Side-chain replacements in a minibinder against a DUF3168 domain-containing protein

The target was a DUF3168 domain-containing protein from Bacillota.

Target sequence: MYDINLELRDILKQIDGVNVCFAYPDNFNKLPAIAYYTLTDKGSMSYDNTVVTNDTTVQIDIYADYPQTCFELSERVYKLLTDNEYYHEMTMDVPNPDDKSIKHKTMRFTKVVERND

Starting binder sequence: GVYRLRVPDLRLVFRIDIAANGRVEVRSEDNPNREVRYPNQGDLLLVVANDDDGRRWAILVYREPRGLEQVPTRAAAMAEDGEVLPATVVLQ

Structure prediction before any mutation:
Amino acid sequence: MYDINLELRDILKQIDGVNVCFAYPDNFNKLPAIAYYTLTDKGSMSYDNTVVTNDTTVQIDIYADYPQTCFELSERVYKLLTDNEYYHEMTMDVPNPDDKSIKHKTMRFTKVVERND
Amino acid sequence: GVYRLRVPDLRLVFRIDIAANGRVEVRSEDNPNREVRYPNQGDLLLVVANDDDGRRWAILVYREPRGLEQVPTRAAAMAEDGEVLPATVVLQ
Repeated sequence: MYDINLELRDILKQIDGVNVCFAYPDNFNKLPAIAYYTLTDKGSMSYDNTVVTNDTTVQIDIYADYPQTCFELSERVYKLLTDNEYYHEMTMDVPNPDDKSIKHKTMRFTKVVERND
Repeated sequence: GVYRLRVPDLRLVFRIDIAANGRVEVRSEDNPNREVRYPNQGDLLLVVANDDDGRRWAILVYREPRGLEQVPTRAAAMAEDGEVLPATVVLQ
């Protein structure tokens, strides 16, 4: 079974100086942080009918003290994921009304992975 | 509106309050001491909590536009190791 969460973690840990976490940082004492998780996706049929591919959507959340840090990390995430066959779908800034000192940028990518019936 | 989010296999139950202005609040109904994080994710409401064994779950609540609102319609729970469990979100 292809483990996209493990792949994401391994790729993102190539970025020095960031706290890489599943889903959400345990706390904001270790910024910058990058959280990752996958969204459930529909299966894709292959044209040979013996292999079914999934379009798997992944979401990457970047948390930092400064907006420029989020921007710089988003560029590094973009390059690392696109170099590993992820397709970029969107990047957006996300407000944090509970703590305006935390800057949050979210990114979404898609990857096609094989699965067997 | 008020929604109830359930992950039956984990016996997790959450209340989701979505105000008319789009503000979201989430709390556990199965355990009032359970810490719940619910970062704003645009068209996705991410609910993060640990189960009773301390295992972390990302509970994905998918929302669809209805006028100017983003309405919860579907949910699923995912653990770090990729295990997926069914979840439901129901308007109260």

Nothing was measured at the bench: all structures and all effects on binding are computed predictions.

1. The first template, meaning the best design so far, was the starting binder. Pro39→Leu + Ala79→Val changed a strand proline that rested against target Tyr24 and an alanine that grazed target Asn5 and Phe22. Predicted binding was essentially unchanged, and the template was kept. The leucine lay against target His104 instead, binder Gln41 gained a hydrogen bond to target Thr106, and the valine stayed peripheral. The new contacts may simply have offset the old one.

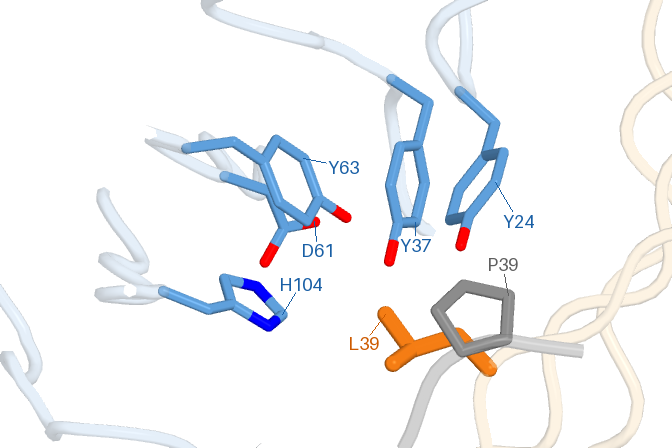
Pro39→Leu near target Tyr24 and His104, with the old side chain gray, the new one orange and target residues blue. Only one of the repeated predictions is pictured each time, with dashes for its possible hydrogen bonds; only those that persist from model to model count as bonds in the text.

2. Gln41→Trp + Leu60→Glu replaced a loop glutamine hydrogen-bonded to target Tyr37, Gln59 and Asp61, and a strand leucine lying on target Tyr37 and Leu39. The pair was predicted to weaken binding and was dropped. Tryptophan packed on Tyr37 and Gln59 without the glutamine's bonds, while glutamate bonded to target Tyr37 and Thr40. Binder Val48 lost its contacts, as did the bond from binder Tyr62 to the Thr40 backbone. Putting a charge beside a hydrophobic patch may have been costly, although either replacement could be responsible.

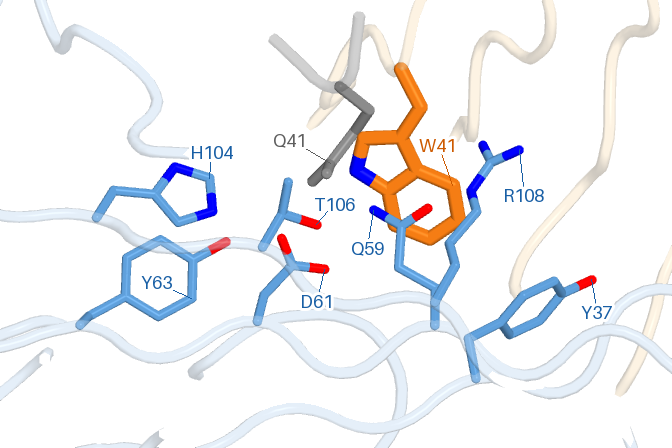
Gln41→Trp with target Tyr37, Gln59, Asp61 and their neighbors.

3. In the mutant Ala58→Leu + Tyr62→Ala, the original alanine had touched target Phe22, and the tyrosine had hydrogen-bonded to target Thr40. A predicted loss followed, so the template stood. Leucine reached target Phe22, Ala23 and Tyr37, but Ala62 made no lasting contact. Binder Asp43 also lost its salt bridge to target Arg108, and binder Val48 its packing. The extra bulk at 58 apparently failed to repay these losses, or helped cause them.

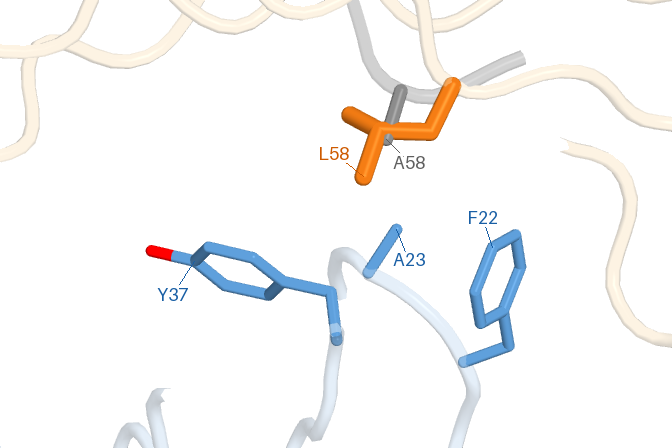
Ala58→Leu beside target Phe22, Ala23 and Tyr37.

4. Pro39→Ser, made alone, removed the proline ring that lay against target Tyr24. It was predicted to strengthen binding greatly, and this mutant became the template. Serine only brushed target Val94 and His104, while binder Gln41 gained contact with Val94. Such sparse contacts hardly explain the gain. Possibly a small residue, free of proline's backbone constraint, let the strand and adjoining loop settle better.

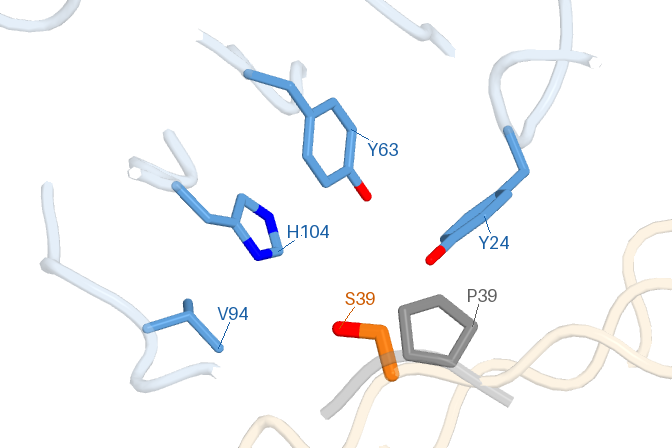
Pro39→Ser among target Tyr24, Tyr63, Val94 and His104.

5. Val48→Asp + Glu80→Ile altered a strand valine packed on target Ala23 and Tyr24, and a well-connected loop glutamate. That glutamate formed a salt bridge with target Arg9, hydrogen-bonded to target Asn5 and Tyr36, and leaned on target Phe22. The predicted loss was large, and the mutant was discarded. No reliable bound arrangement emerged. Both replacements plausibly mismatched their surroundings, one bringing charge to a nonpolar contact and the other removing it from a polar network.

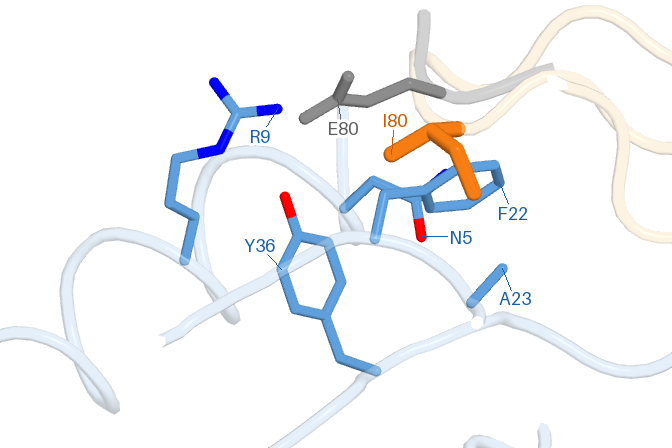
Glu80→Ile, with the mutant laid onto the template's pose, near target Asn5, Arg9, Phe22 and Tyr36.

6. Before Gln41→Val + Ala79→Thr, the glutamine bonded to target Tyr37 and Gln59 and touched target Val94, while the alanine skimmed target Asn5 and Phe22. These replacements were predicted to weaken binding and were not retained. Valine packed only on target Thr106, threonine remained marginal, and binder Val48 lost target Ala23. Valine was probably too short to make up for the glutamine's bonds, though its effect was not isolated.

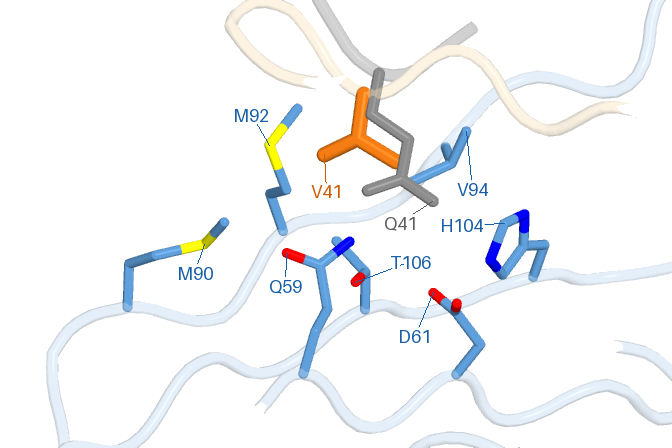
Gln41→Val with target Gln59, Val94, Thr106 and nearby residues.

7. Ser39→Pro + Ala79→Ser changed two lightly engaged residues, the serine near target Val94 and His104 and the alanine near target Asn5 and Phe22. Binding was predicted to weaken sharply, leaving the template in place. Proline returned to target Tyr24, but binder Gln41 lost Val94, and binder Glu80 lost its bonds to target Asn5 and Tyr36. Given mutant 4, proline was the likely main cause, although Ser79 may have disturbed the adjacent glutamate.

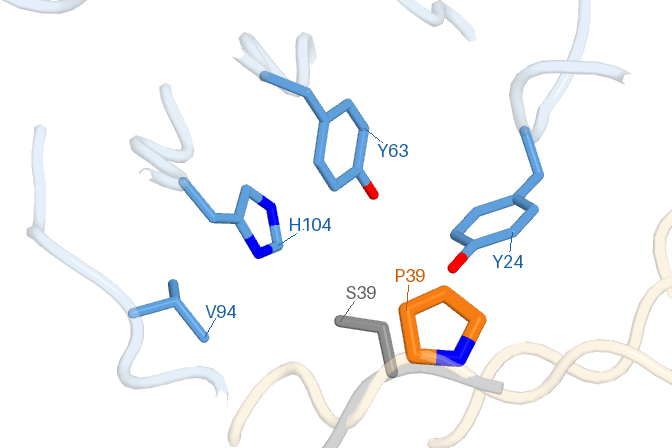
Ser39→Pro near target Tyr24, Val94 and His104.

8. Glu80→Thr shortened and neutralized the residue that engaged target Asn5, Arg9, Phe22 and Tyr36. The result was a predicted loss, and glutamate was kept. Threonine preserved only the packing on Phe22. Because this replacement came alone, it suggests that the position needs glutamate's reach and negative charge, and that a short polar side chain is not enough.

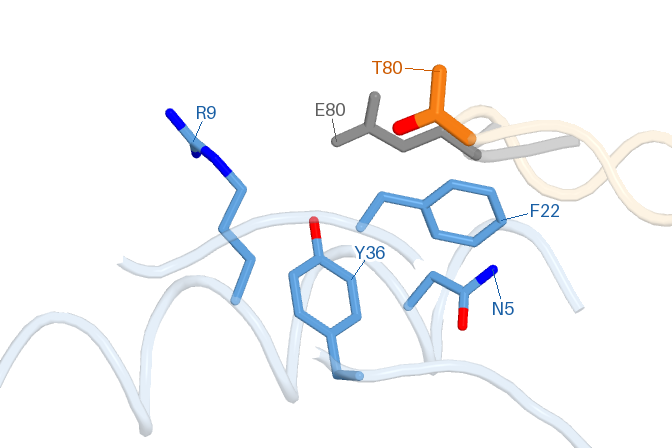
Glu80→Thr with target Asn5, Arg9, Phe22 and Tyr36.

9. Leu60→Met exchanged the leucine on target Tyr37 and Leu39 for a more flexible hydrophobic residue. Predicted binding stayed about level, and the template did not change. Methionine held on to Leu39 but no longer packed on Tyr37. The site thus seemed to tolerate a different shape of similar size and nonpolar character.

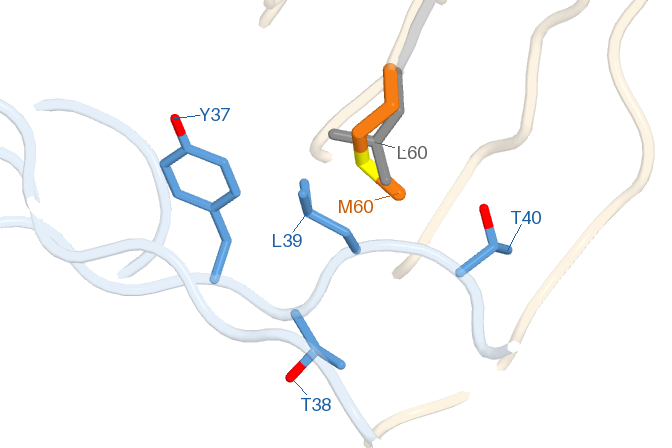
Leu60→Met beside target Tyr37, Thr38, Leu39 and Thr40.

10. Ala58→Pro + Tyr62→Lys fell within one binder strand, where alanine met target Phe22 and tyrosine bonded to the backbone of target Thr40. The mutant was predicted to weaken binding severely and was set aside. It could not be placed on the target with confidence. Proline lacks the amide hydrogen used in strand pairing and may have distorted the sheet, while lysine may have been a poor substitute for the tyrosine.

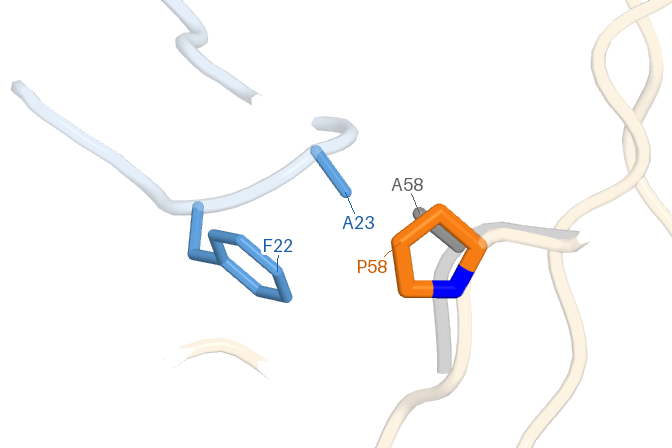
Ala58→Pro next to target Phe22 and Ala23.

11. Tyr38→Leu + Leu44→Ser involved two strand residues with only glancing contacts, the tyrosine with target Tyr24 and the leucine with target Tyr37, Leu39, Gln59 and Arg108. A large predicted loss ruled the mutant out. Its position on the target was uncertain, which the loss of such faint contacts does not explain. One or both residues may support the binder's own fold.

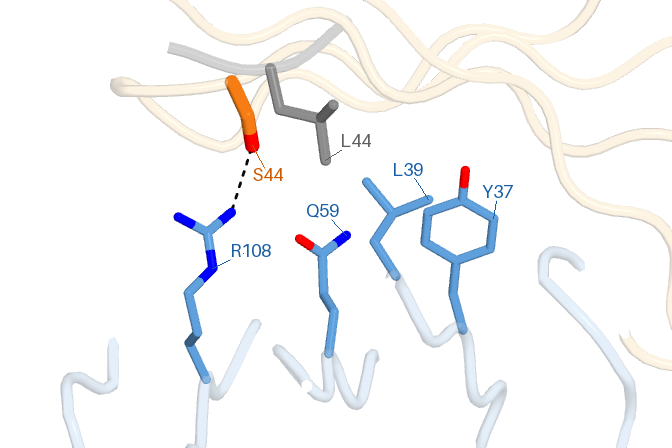
Leu44→Ser near target Tyr37, Leu39, Gln59 and Arg108.

12. Tyr62→Leu substituted an aliphatic side chain for the tyrosine bonded to the backbone of target Thr40. This was predicted to weaken binding, so tyrosine stayed. Leucine found no stable partner, although binder Leu44 gained packing on target Leu39. Tyrosine's length and hydroxyl group probably mattered, in keeping with the predicted losses of the mutants carrying alanine or lysine here.

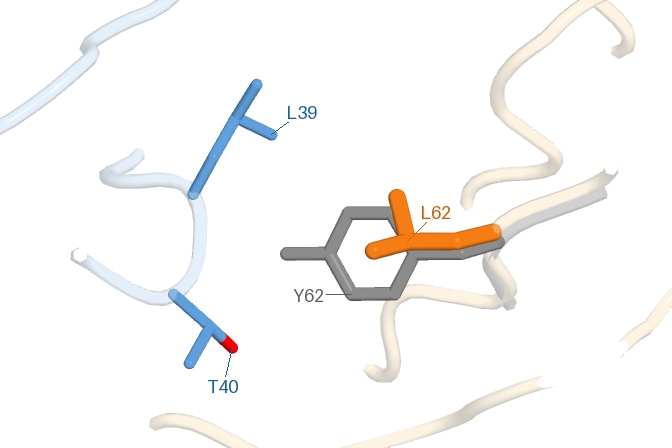
Tyr62→Leu with target Leu39 and Thr40.

13. Gln41→Phe + Met78→Lys replaced the glutamine that engaged target Tyr37, Gln59 and Val94, and a strand methionine resting on target Thr38. The pair gave a predicted gain and formed the new template. Phenylalanine packed against target Asp61, Met92, Val94, His104 and Thr106. Lysine kept the Thr38 packing and added hydrogen bonds to that residue and to the backbone of target Thr38 and Leu39. The ring may have filled its patch better than valine or tryptophan, and lysine offered an amino group that methionine lacks, but their contributions were not separated.

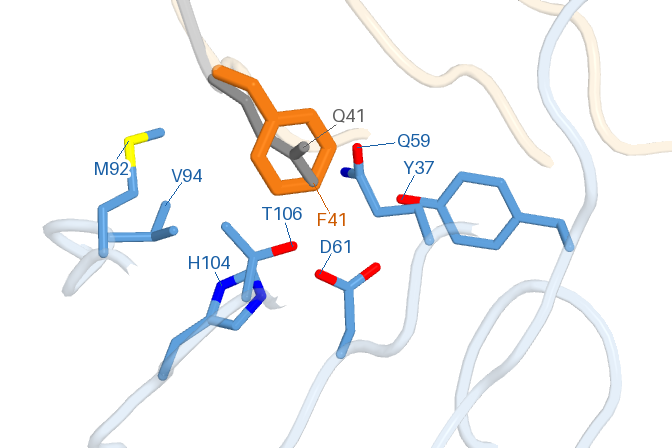
Gln41→Phe among target Asp61, Met92, Val94, His104 and Thr106.

14. Ser39→Glu + Leu60→Tyr enlarged both the serine, now just within reach of target Tyr24, Tyr63 and His104, and the leucine on target Tyr37 and Leu39. Predicted binding weakened greatly, and neither replacement was adopted. The modelled complex was too uncertain for contacts to be assigned. Crowding at either site, or a poorly accommodated charge at binder position 39, could account for this.

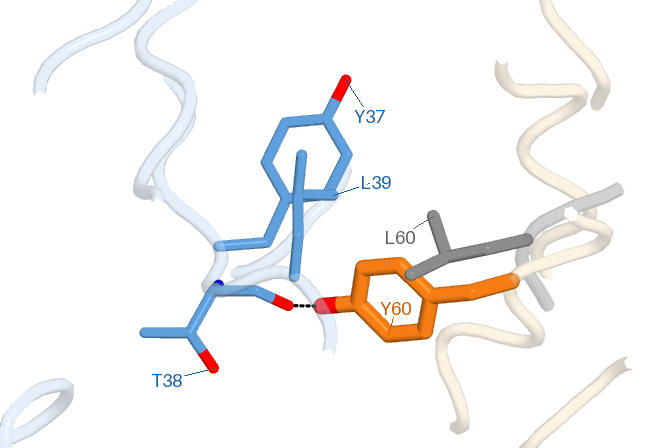
Leu60→Tyr beside target Tyr37, Thr38 and Leu39.

15. Ser39→Thr + Asn40→Ile put β-branched residues at adjacent strand positions, where serine had skirted target Tyr24, Tyr63 and His104 and asparagine had grazed target Val94. The predicted loss was large, and the template was retained. Threonine lightly touched Val94 and His104, and isoleucine Val94, so the contacts offered little explanation. Branching may have restricted the backbone leading into binder Phe41.

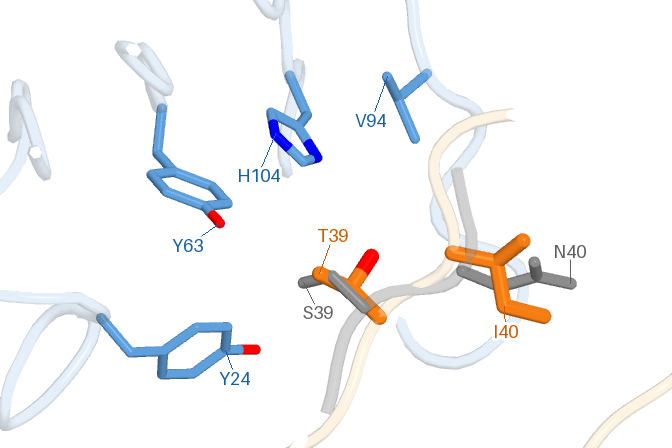
Ser39→Thr + Asn40→Ile near target Tyr24, Tyr63, Val94 and His104.

16. Glu35→Pro + Val48→Ala changed a loop glutamate with no persistent target contact and the valine on target Ala23 and Tyr24. Together they were predicted to strengthen binding, and both entered the template. Proline stayed clear of the target, alanine still met Tyr24, and binder Arg56 gained packing on Ala23. The smaller side chain may have allowed a closer approach, or proline may have steadied its loop.

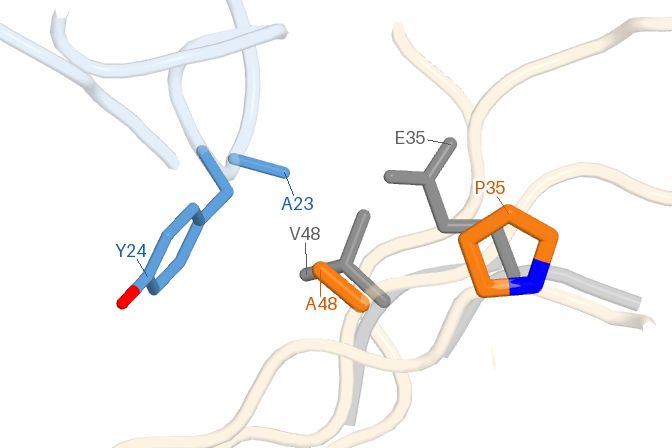
Val48→Ala + Glu35→Pro, shown with target Ala23 and Tyr24.

17. Ala48→Leu + Leu60→Gln enlarged the alanine on target Tyr24 and made polar the position lying on target Tyr37 and Leu39. This brought a large predicted loss, and the mutant was rejected. Leu48 still touched Tyr24, and glutamine bonded to target Tyr37 and Thr40 but left Leu39. Elsewhere, binder Arg23 lost its salt bridge to target Asp98, binder Phe41 lost target Met92, and binder Arg56 lost target Ala23. These scattered losses suggest that the binder shifted. As in mutant 2, new hydrogen bonds from position 60 did not bring a predicted gain.

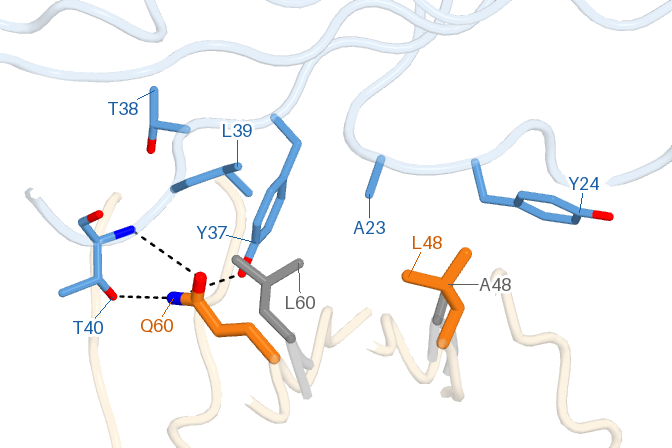
Leu60→Gln + Ala48→Leu with target Ala23, Tyr24, Tyr37, Leu39 and Thr40.

The best design overall was mutant 16, carrying Glu35→Pro + Pro39→Ser + Gln41→Phe + Val48→Ala + Met78→Lys. It was predicted to bind far more strongly than the starting binder, and its interface was modelled with confidence.

Final binder sequence: GVYRLRVPDLRLVFRIDIAANGRVEVRSEDNPNRPVRYSNFGDLLLVAANDDDGRRWAILVYREPRGLEQVPTRAAAKAEDGEVLPATVVLQ

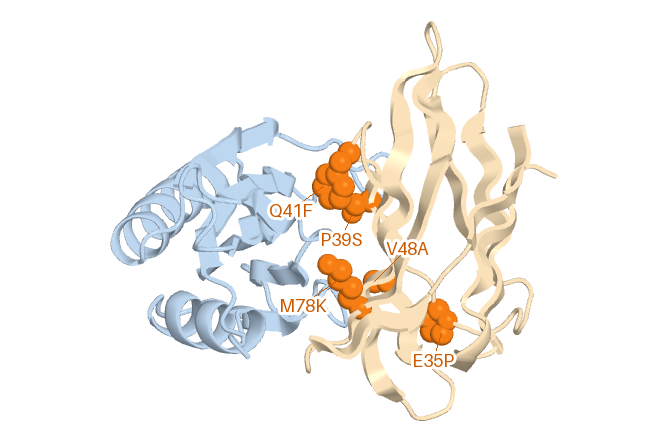
The final complex, with the target pale blue, the binder pale orange and side chains that differ from the start as orange spheres.

Against this target, the predictions favor nonpolar contacts of the right size supported by well-placed polar groups. Binder Leu46 and a leucine or methionine at 60 suit the target's Tyr37 and Leu39 patch. Alanines at binder positions 48 and 58 fit against target Tyr24 and Phe22, and phenylalanine at 41 fits among target Met92, Val94 and His104. Serine at binder position 39 has the clearest support of any replacement, despite making little contact. Phe41 with Lys78, and Pro35 with Ala48, are supported only as pairs.

Among the binder's polar residues, the predictions favor a long acidic side chain at 80 for target Arg9 and Tyr36, tyrosine at 62 for target Thr40, and lysine at 78 for the backbone of target Thr38 and Leu39. The final model also pairs binder Arg23, Asp43 and Arg56 with target Asp98, Arg108 and Asp26, respectively, although those binder residues were never varied. The changes to avoid most clearly are proline at binder position 39 and shorter substitutes for Tyr62 or Glu80. On the weaker evidence of double mutants, the predictions also disfavor bulk or charge at 39 and 48, leucine or proline at 58, polar or aromatic residues at 60, and replacing Tyr38 and Leu44 together.